User: The target is a prevent-host-death family protein from Pseudomonadota.

Target sequence: MQTFTIRELRERSGDLSREAEEGRLALVTRHGQPLFVSVPFTDELLEAGVHTALAVNLFKCGEITSARAAKLARMSLPQFLAHLSAQGIPVVDHEPAELEQELAAFDAAR

Starting minibinder: SMIEREALRAMKKEIKEHAPKHGGKMTFNEFVEALEKVAKKYGLEAEEFAKRFVERFKNDPELKRYARLAAAYLRQLKEQQ

The predicted pose of the binder on its target:
């Protein structure tokens, strides 16, 4: 999640707009303190509401766990996981070589 | 049981085969579909197989994440009752 100071926005509004166009959150700070978060204006925001849109985006960028995101979205964990699946958002994401190593160790551990 | 052990081994293989096809990524629904497929192949009920999967792997450092998905699946089934 990219961070901007409120003073930077005058010269960097194009960068902020670009973050939103690419579906990313941005944090705006003042005097080193969080002031607000920009949320992309998407169909998800309109259909599911801001709580869900924020939760999904915070989960996608790795800022919160799926359990915390589910609470933010006001869903049970299974409901939230199904919501992510409907959007094609993975809940397991690792390198193929690392997975092979894990499964090989798993077979050895029998 | 022997059948359950073979099913658990097959589930690990199913997970392993999924990764090359999808860049190491898996959605919750893809995991559930794989689990149900393996249970059916071995003549096990999906709910009971999910319970066995959780019991076997809940403390496994590398497969704990999948055990959590199986636990979430079990909660999903209870919510549908």
């Amino acid at each position: 999640m990219q961070t901007f100071t409120i003073r930077e926005l005058r010269e960097r509004s194009g960068d902020l707009s670009r973050e939103a166009e690419e579906g990313r959150l941005a944090l705006v700070t003042r005097h080193g303190q969080p002031l607000f978060v920009s949320v992309p204006f998407t169909d998800e925001l309109l259909e599911a509401g801001v709580h869900t849109a924020l939760a999904v985006n915070l989960f996608k960028c790795g800022e919160i766990t799926s359990a915390r995101a589910a609470k933010l979205a006001r869903m049970s964990l299974p409901q939230f996981l199904a919501h992510l699946s409907a959007q094609g958002i993975p809940v397991v994401d690792h390198e193929p070589a690392e997975l092979e190593q894990e499964l090989a160790a798993f077979d050895a551990a029998r | 049981s022997m059948i359950e052990r073979e099913a658990l081994r097959a589930m690990k293989k199913e997970i392993k085969e999924h990764a090359p096809k999808h860049g190491g990524k898996m959605t919750f629904n893809e995991f559930v579909e794989a689990l149900e497929k393996v249970a059916k192949k071995y003549g096990l009920e999906a709910e009971e197989f999910a319970k066995r999967f959780v019991e076997r792997f809940k403390n496994d450092p590398e497969l704990k994440r999948y055990a959590r998905l199986a636990a979430a699946y079990l909660r999903q089934l209870k919510e549908q009752q």

Expert: All structures and outcomes here are computed, not measured, with each predicted complex judged at its binding interface.

User: What does K to L at position 25 of the binder do?

Expert: It is predicted to destabilize the complex greatly, so the starting sequence remains the working design. K25 sits in a binder loop against the target's P90 and D93, while the leucine variant has no reliable placement. Lysine's positive charge probably suits the acidic D93 better than a purely nonpolar side chain does.

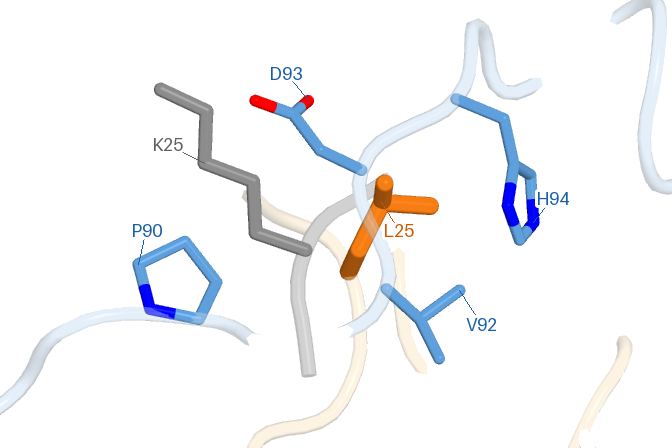
K to L at position 25, overlaid on the earlier pose, with the old side chain gray, the new one orange and target P90, V92, D93 and H94 blue. Here and below, any dashes link polar atoms that lie close in one sampled model; the text follows the consensus of the predictions, so the two can differ.

User: How about M to L at position 26 with F to M at position 28?

Expert: The pair ranks far worse and is dropped. In the working design, loop residue M26 makes backbone hydrogen bonds with target V91 and V92. F28, in helix 2, rests on target L81 and bonds through its backbone to S85. The variant's binding geometry is uncertain, and neither mutation can be blamed alone.

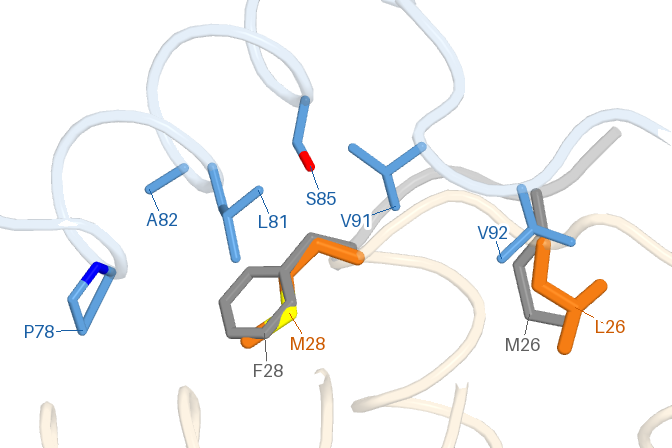
M to L at position 26 and F to M at position 28, on the earlier pose beside target L81, S85, V91 and V92.

User: And F to L at position 28 with N to K at position 29?

Expert: Predicted binding is much weaker, so neither is kept. Like F28, the binder's N29 hydrogen-bonds to target S85 through its backbone, and it also leans on that serine. No dependable pose emerges; losing the ring or crowding the site with lysine could be responsible.

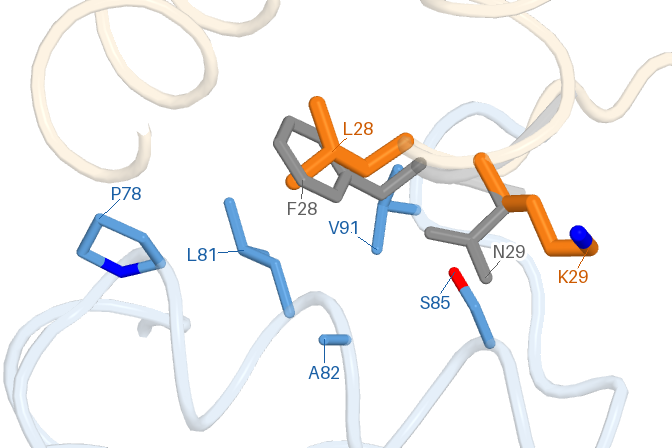
F to L at position 28 and N to K at position 29, on the earlier pose near target L81, A82 and S85.

User: What about M to I at position 26 with L to M at position 63?

Expert: This step ranks worse, and the working design stands. The mutations affect the loop that pairs with the target backbone and a helix 4 leucine that touches target F106. Both preserve hydrophobic character, so shape may matter, but the new contacts are too uncertain to tell.

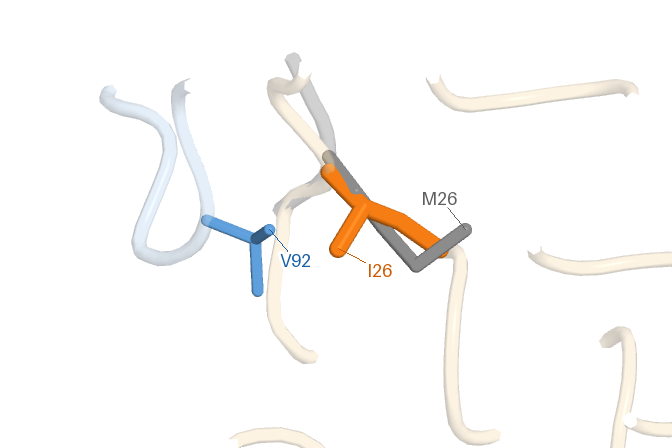
M to I at position 26, superimposed on the earlier pose beside target V92.

User: What happens with F to V at position 28 and R to D at position 56?

Expert: They are expected to reduce affinity sharply and are discarded. Valine offers less surface than phenylalanine for covering target L81. Binder R56, in helix 3, has no consistent target contact at this stage, though reversing its charge could matter indirectly. Without a trustworthy pose, the cause stays open.

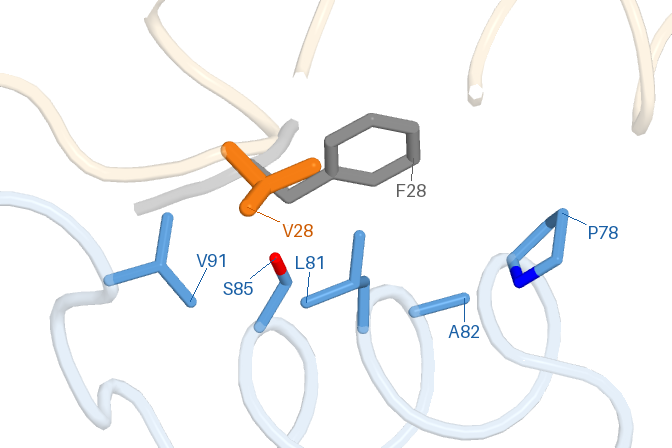
F to V at position 28, on the earlier pose near target L81 and S85.

User: Next, E to K at position 30 with Q to A at position 76?

Expert: The variant ranks far worse and is set aside. Binder E30, in helix 2, makes no lasting contact with the target, while Q76, in helix 4, lies against target P78. Alanine may give up that packing, although the variant cannot be placed with confidence.

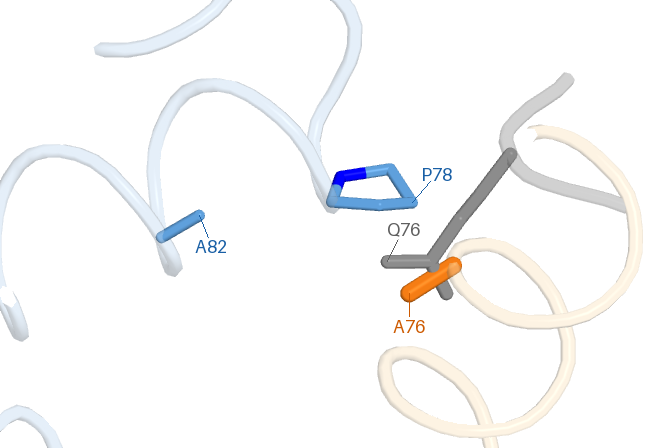
Q to A at position 76, with target P78 and A82.

User: How do A to E at position 19 and F to A at position 28 fare?

Expert: They are predicted to destabilize the complex severely, so both are dropped. Binder A19, in helix 1, touches target L99. Glutamate would put a charge beside that leucine, and alanine at 28 removes the ring that meets target L81. Either might explain why no convincing pose remains.

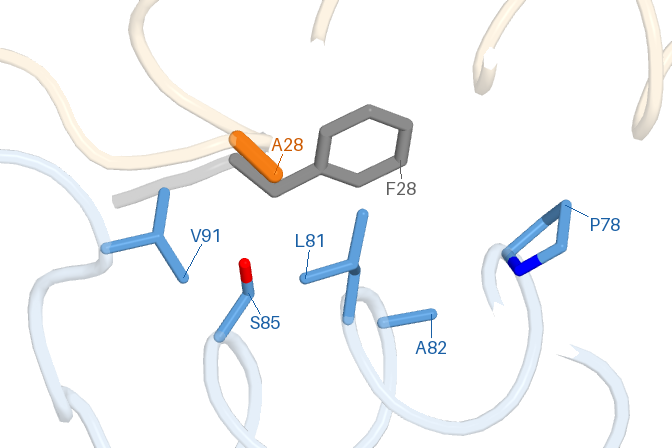
F to A at position 28, overlaid on the earlier pose by target L81 and S85.

User: What about K to V at position 12 with K to M at position 25?

Expert: Predicted binding is far weaker, leaving the working design unchanged. Binder K12, in helix 1, lies against target F106, and the variant's contacts are unresolved. Methionine at 25, like leucine earlier, removes the charge near target D93, which may be a shared cause.

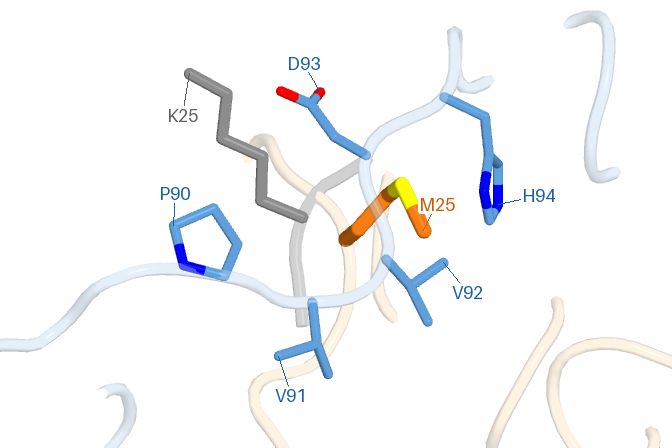
K to M at position 25, on the earlier pose with target P90, D93 and H94.

User: And G to I at position 24 with L to Y at position 69?

Expert: This ranks far worse and is not kept. The binder's loop residue G24 pairs backbone to backbone with target H94, and L69, in helix 4, meets target V91. Isoleucine may restrict the loop and tyrosine may be too bulky, but there is no reliable pose to check either idea.

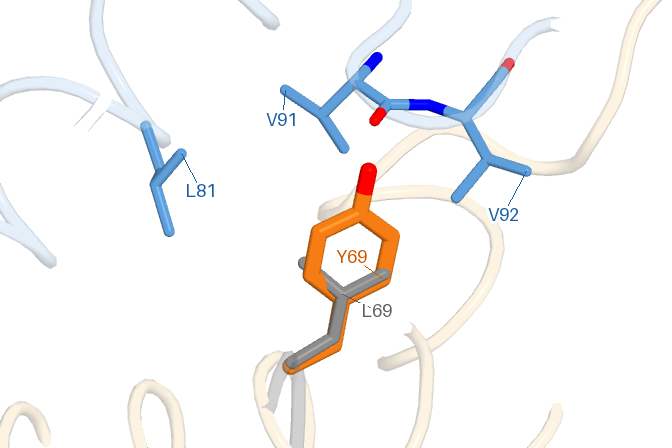
L to Y at position 69, superimposed on the earlier pose near target L81, V91 and V92.

User: What does R to Q at position 75 do?

Expert: It is predicted to stabilize the complex and enters the working design. Both side chains reach from helix 4 to target P78, but with glutamine, binder A72 also meets target L77. The shorter, neutral residue may let the helix settle closer. The gain comes even though binder E62 now sits near the similarly charged target E102.

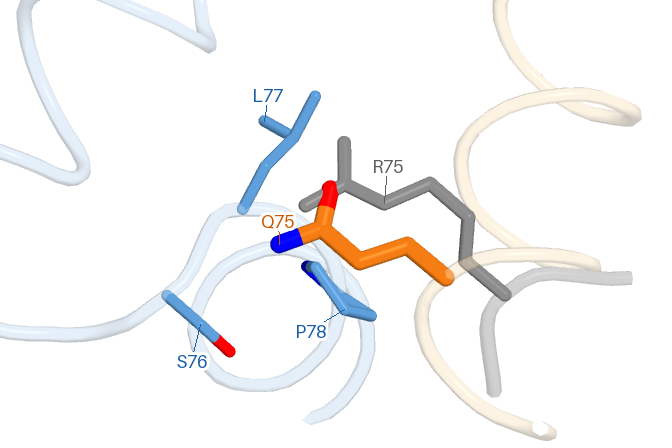
R to Q at position 75, with target S76, L77 and P78.

User: From there, what about L to R at position 63 with Q to R at position 75?

Expert: The pair is expected to reduce affinity, so L63 and Q75 stay. Binder L63 only grazes target F106, whereas R63 rests on it and hydrogen-bonds to the backbone of target E102. Position 75 still touches target P78, but the binder shifts and its A72 loses target L77. Undoing the previous mutation plausibly contributes.

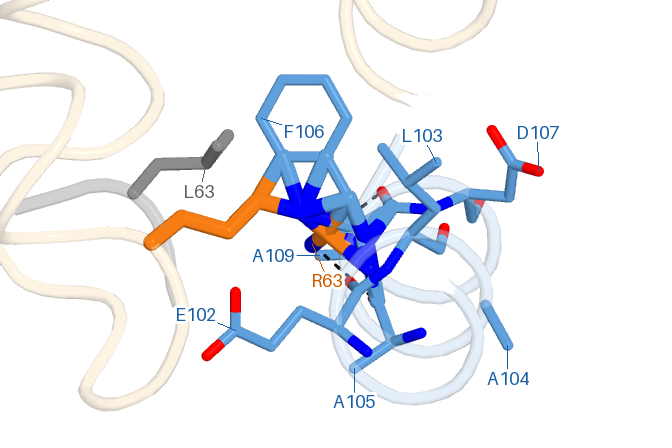
L to R at position 63, with target E102, L103 and F106.

User: How about F to T at position 28 with L to F at position 69?

Expert: Predicted binding is much weaker, and neither carries forward. Binder F28 and L69 cover target L81 and V91, respectively. A larger ring at 69 apparently cannot make up for a small polar residue at 28, or does harm itself; the variant's placement is too doubtful to say.

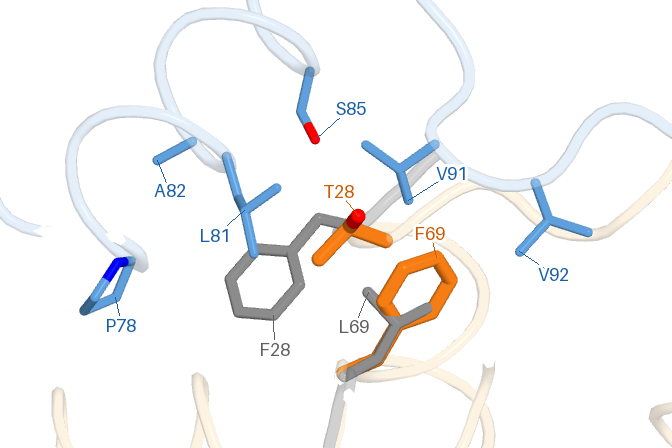
F to T at position 28 and L to F at position 69, on the earlier pose near target L81, S85 and V91.

User: And K to Y at position 16 with F to I at position 28?

Expert: This step ranks far worse and is discarded. Binder K16, in helix 1, contacts target L103, and the variant has no settled pose. Isoleucine at 28 is hydrophobic but may not reproduce a flat ring's fit against target L81, though the tyrosine could also be costly.

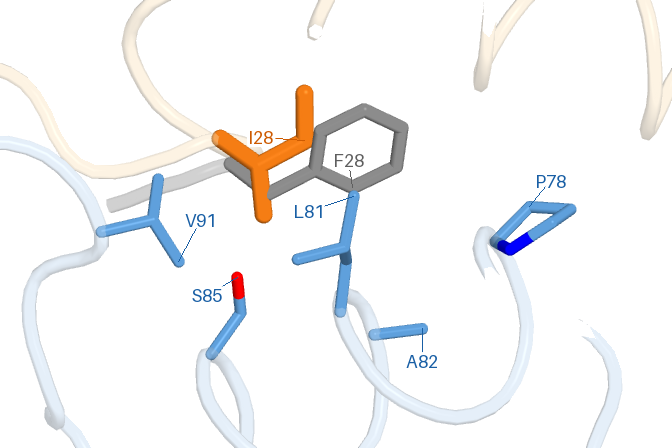
F to I at position 28, overlaid on the earlier pose beside target L81 and S85.

User: What does R to S at position 65 do?

Expert: Predicted binding is essentially unchanged, and the working design keeps R65. This helix 4 arginine touches target V92, hydrogen-bonds to H94 and forms a salt bridge with E98. Serine only brushes V92, in a shifted pose. The polar contacts may bring little net benefit, perhaps because water competes for them.

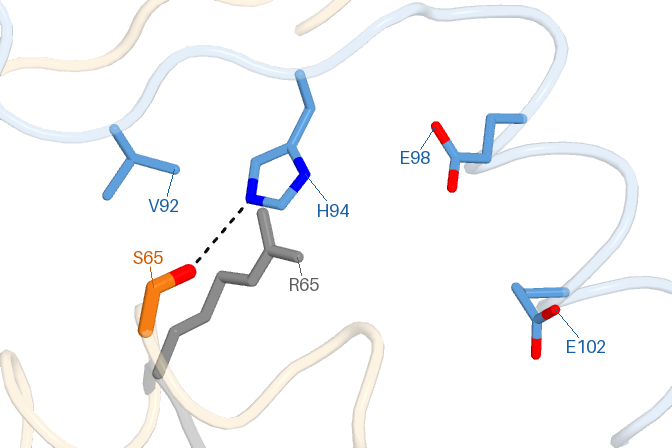
R to S at position 65, with target V92, H94 and E98.

User: What about P to K at position 20 with E to I at position 62?

Expert: Together they are expected to enhance affinity, and both join the working design. In helix 4, I62 replaces a negative charge near target E102 with packing against target A105 and F106. In helix 1, K20 reaches target L103, where proline had no steady partner, and binder K25 gains a salt bridge with target D93. Less repulsion and a more regular helix could both help, but this step does not separate them.

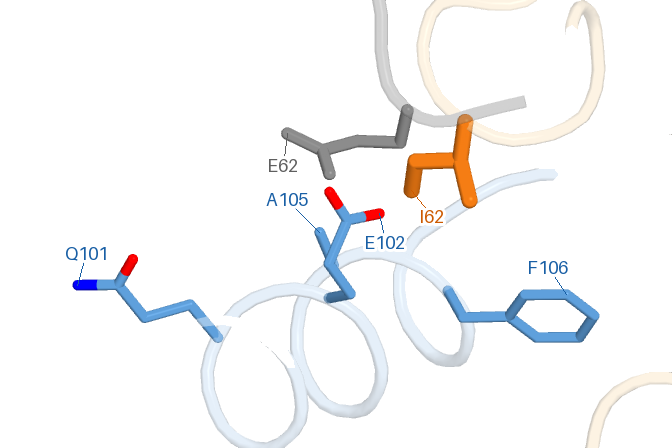
E to I at position 62, with target E102, A105 and F106.

User: How do K to I at position 12 and A to L at position 19 fare?

Expert: They rank better and are both kept. Binder K12 had come to hydrogen-bond with the backbone of target R110; I12 instead sits against target L103 and F106. Binder A19 only skimmed target L99 and L103, while L19 meets target H94 and P96.

The binder shifts, bringing its R5 and L8 onto target F106. Its I15 and K16 leave that ring, and K16 loses a salt bridge with target D107. Better hydrophobic coverage by helix 1 probably outweighs those losses, with the credit belonging to the pair.

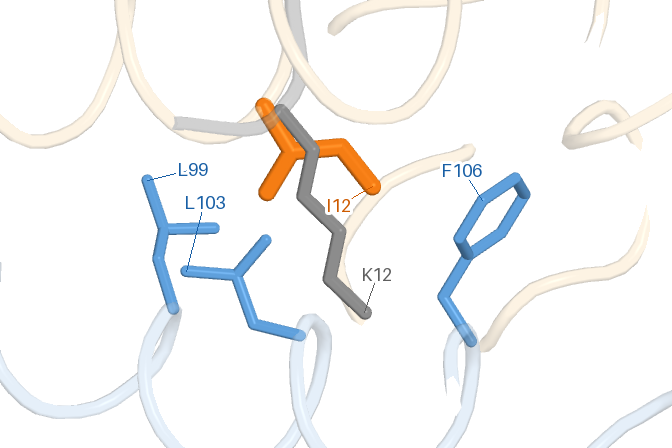
K to I at position 12, with the old binder laid onto the new pose near target L99, L103 and F106.

User: And R to M at position 5 with Y to R at position 66?

Expert: Predicted binding is weaker, so neither is adopted. In helix 1, M5 still touches target F106 but lacks arginine's hydrogen bonds to the backbone of F106 and A109. In helix 4, R66 retains tyrosine's contacts with target H94 but loses target V92. Binder M26 picks up packing on V92, while binder R65 leaves H94. Either mutation could account for the decline.

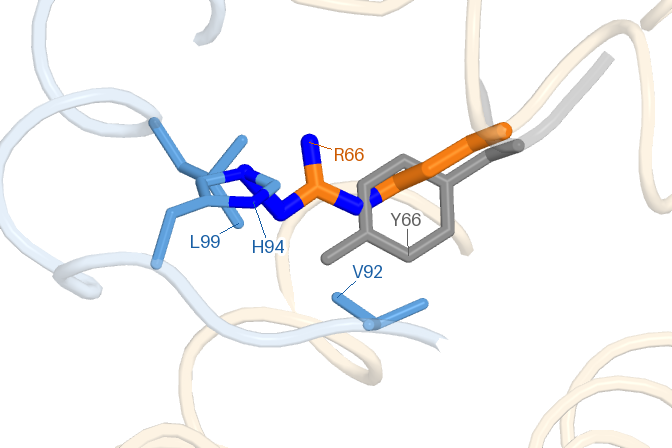
Y to R at position 66, with target V92, H94 and L99.

User: What about L to A at position 19 with I to V at position 62?

Expert: The variant ranks about the same, so the working design stands. Binder A19 keeps target P96 but loses H94, and V62 lies against target E102, as I62 now does. Binder I12 gains target E102, binder K13 and K16 release target L103, and K16 trades its salt bridge with target E100 for a bond to that residue's backbone. The smaller side chains seem tolerated together.

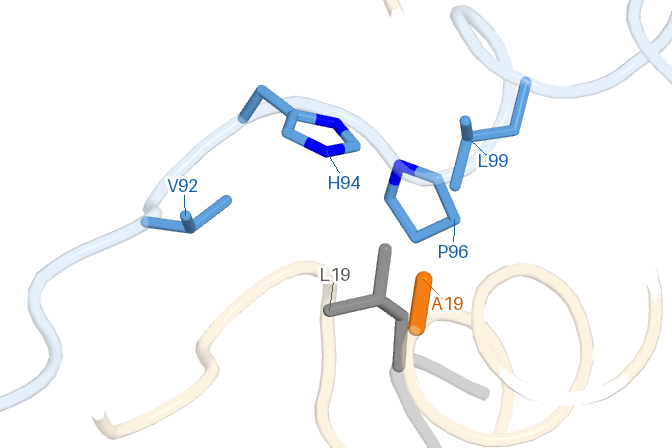
L to A at position 19, with target H94, P96 and L99.

User: Which design is best overall?

Expert: The working design carrying I12, L19, K20, I62 and Q75, which ranks far better than the start and has a confidently predicted interface.

Its sequence: SMIEREALRAMIKEIKEHLKKHGGKMTFNEFVEALEKVAKKYGLEAEEFAKRFVERFKNDPILKRYARLAAAYLQQLKEQQ

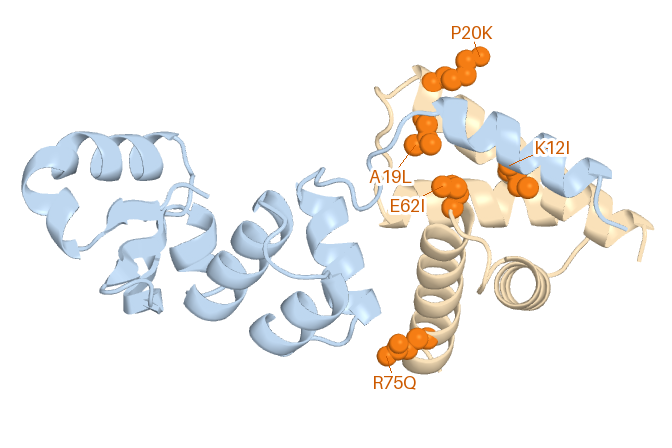
The whole final complex, with the target pale blue, the binder pale orange and side chains that differ from the start as orange spheres.

User: What does this target want from a binder?

Expert: The predictions favor a binder loop at positions 24 to 26 that pairs with the backbone of target V91, V92 and H94, with lysine at 25 beside target D93. They also favor keeping G24, M26 and the aromatic F28, which covers target L81. Every variant lacking F28 ranks far worse, although each carries a second mutation.

Along helix 1, the favored design presents hydrophobic L8, I12 and I15 to target L99, L103 and F106. Binder R5 bonds to the target backbone, while R9 and K16 pair with target D107 and E100. On helix 4, it places Y66 and L69 against target V92 and V91, a nonpolar residue at 62 near target E102, and neutral glutamine at 75 against target P78. Binder positions 19 and 65 appear more forgiving.

The predictions argue against a nonpolar residue at 25 or arginine at 75 and, less directly, against shrinking F28 or placing a negative charge beside target E102.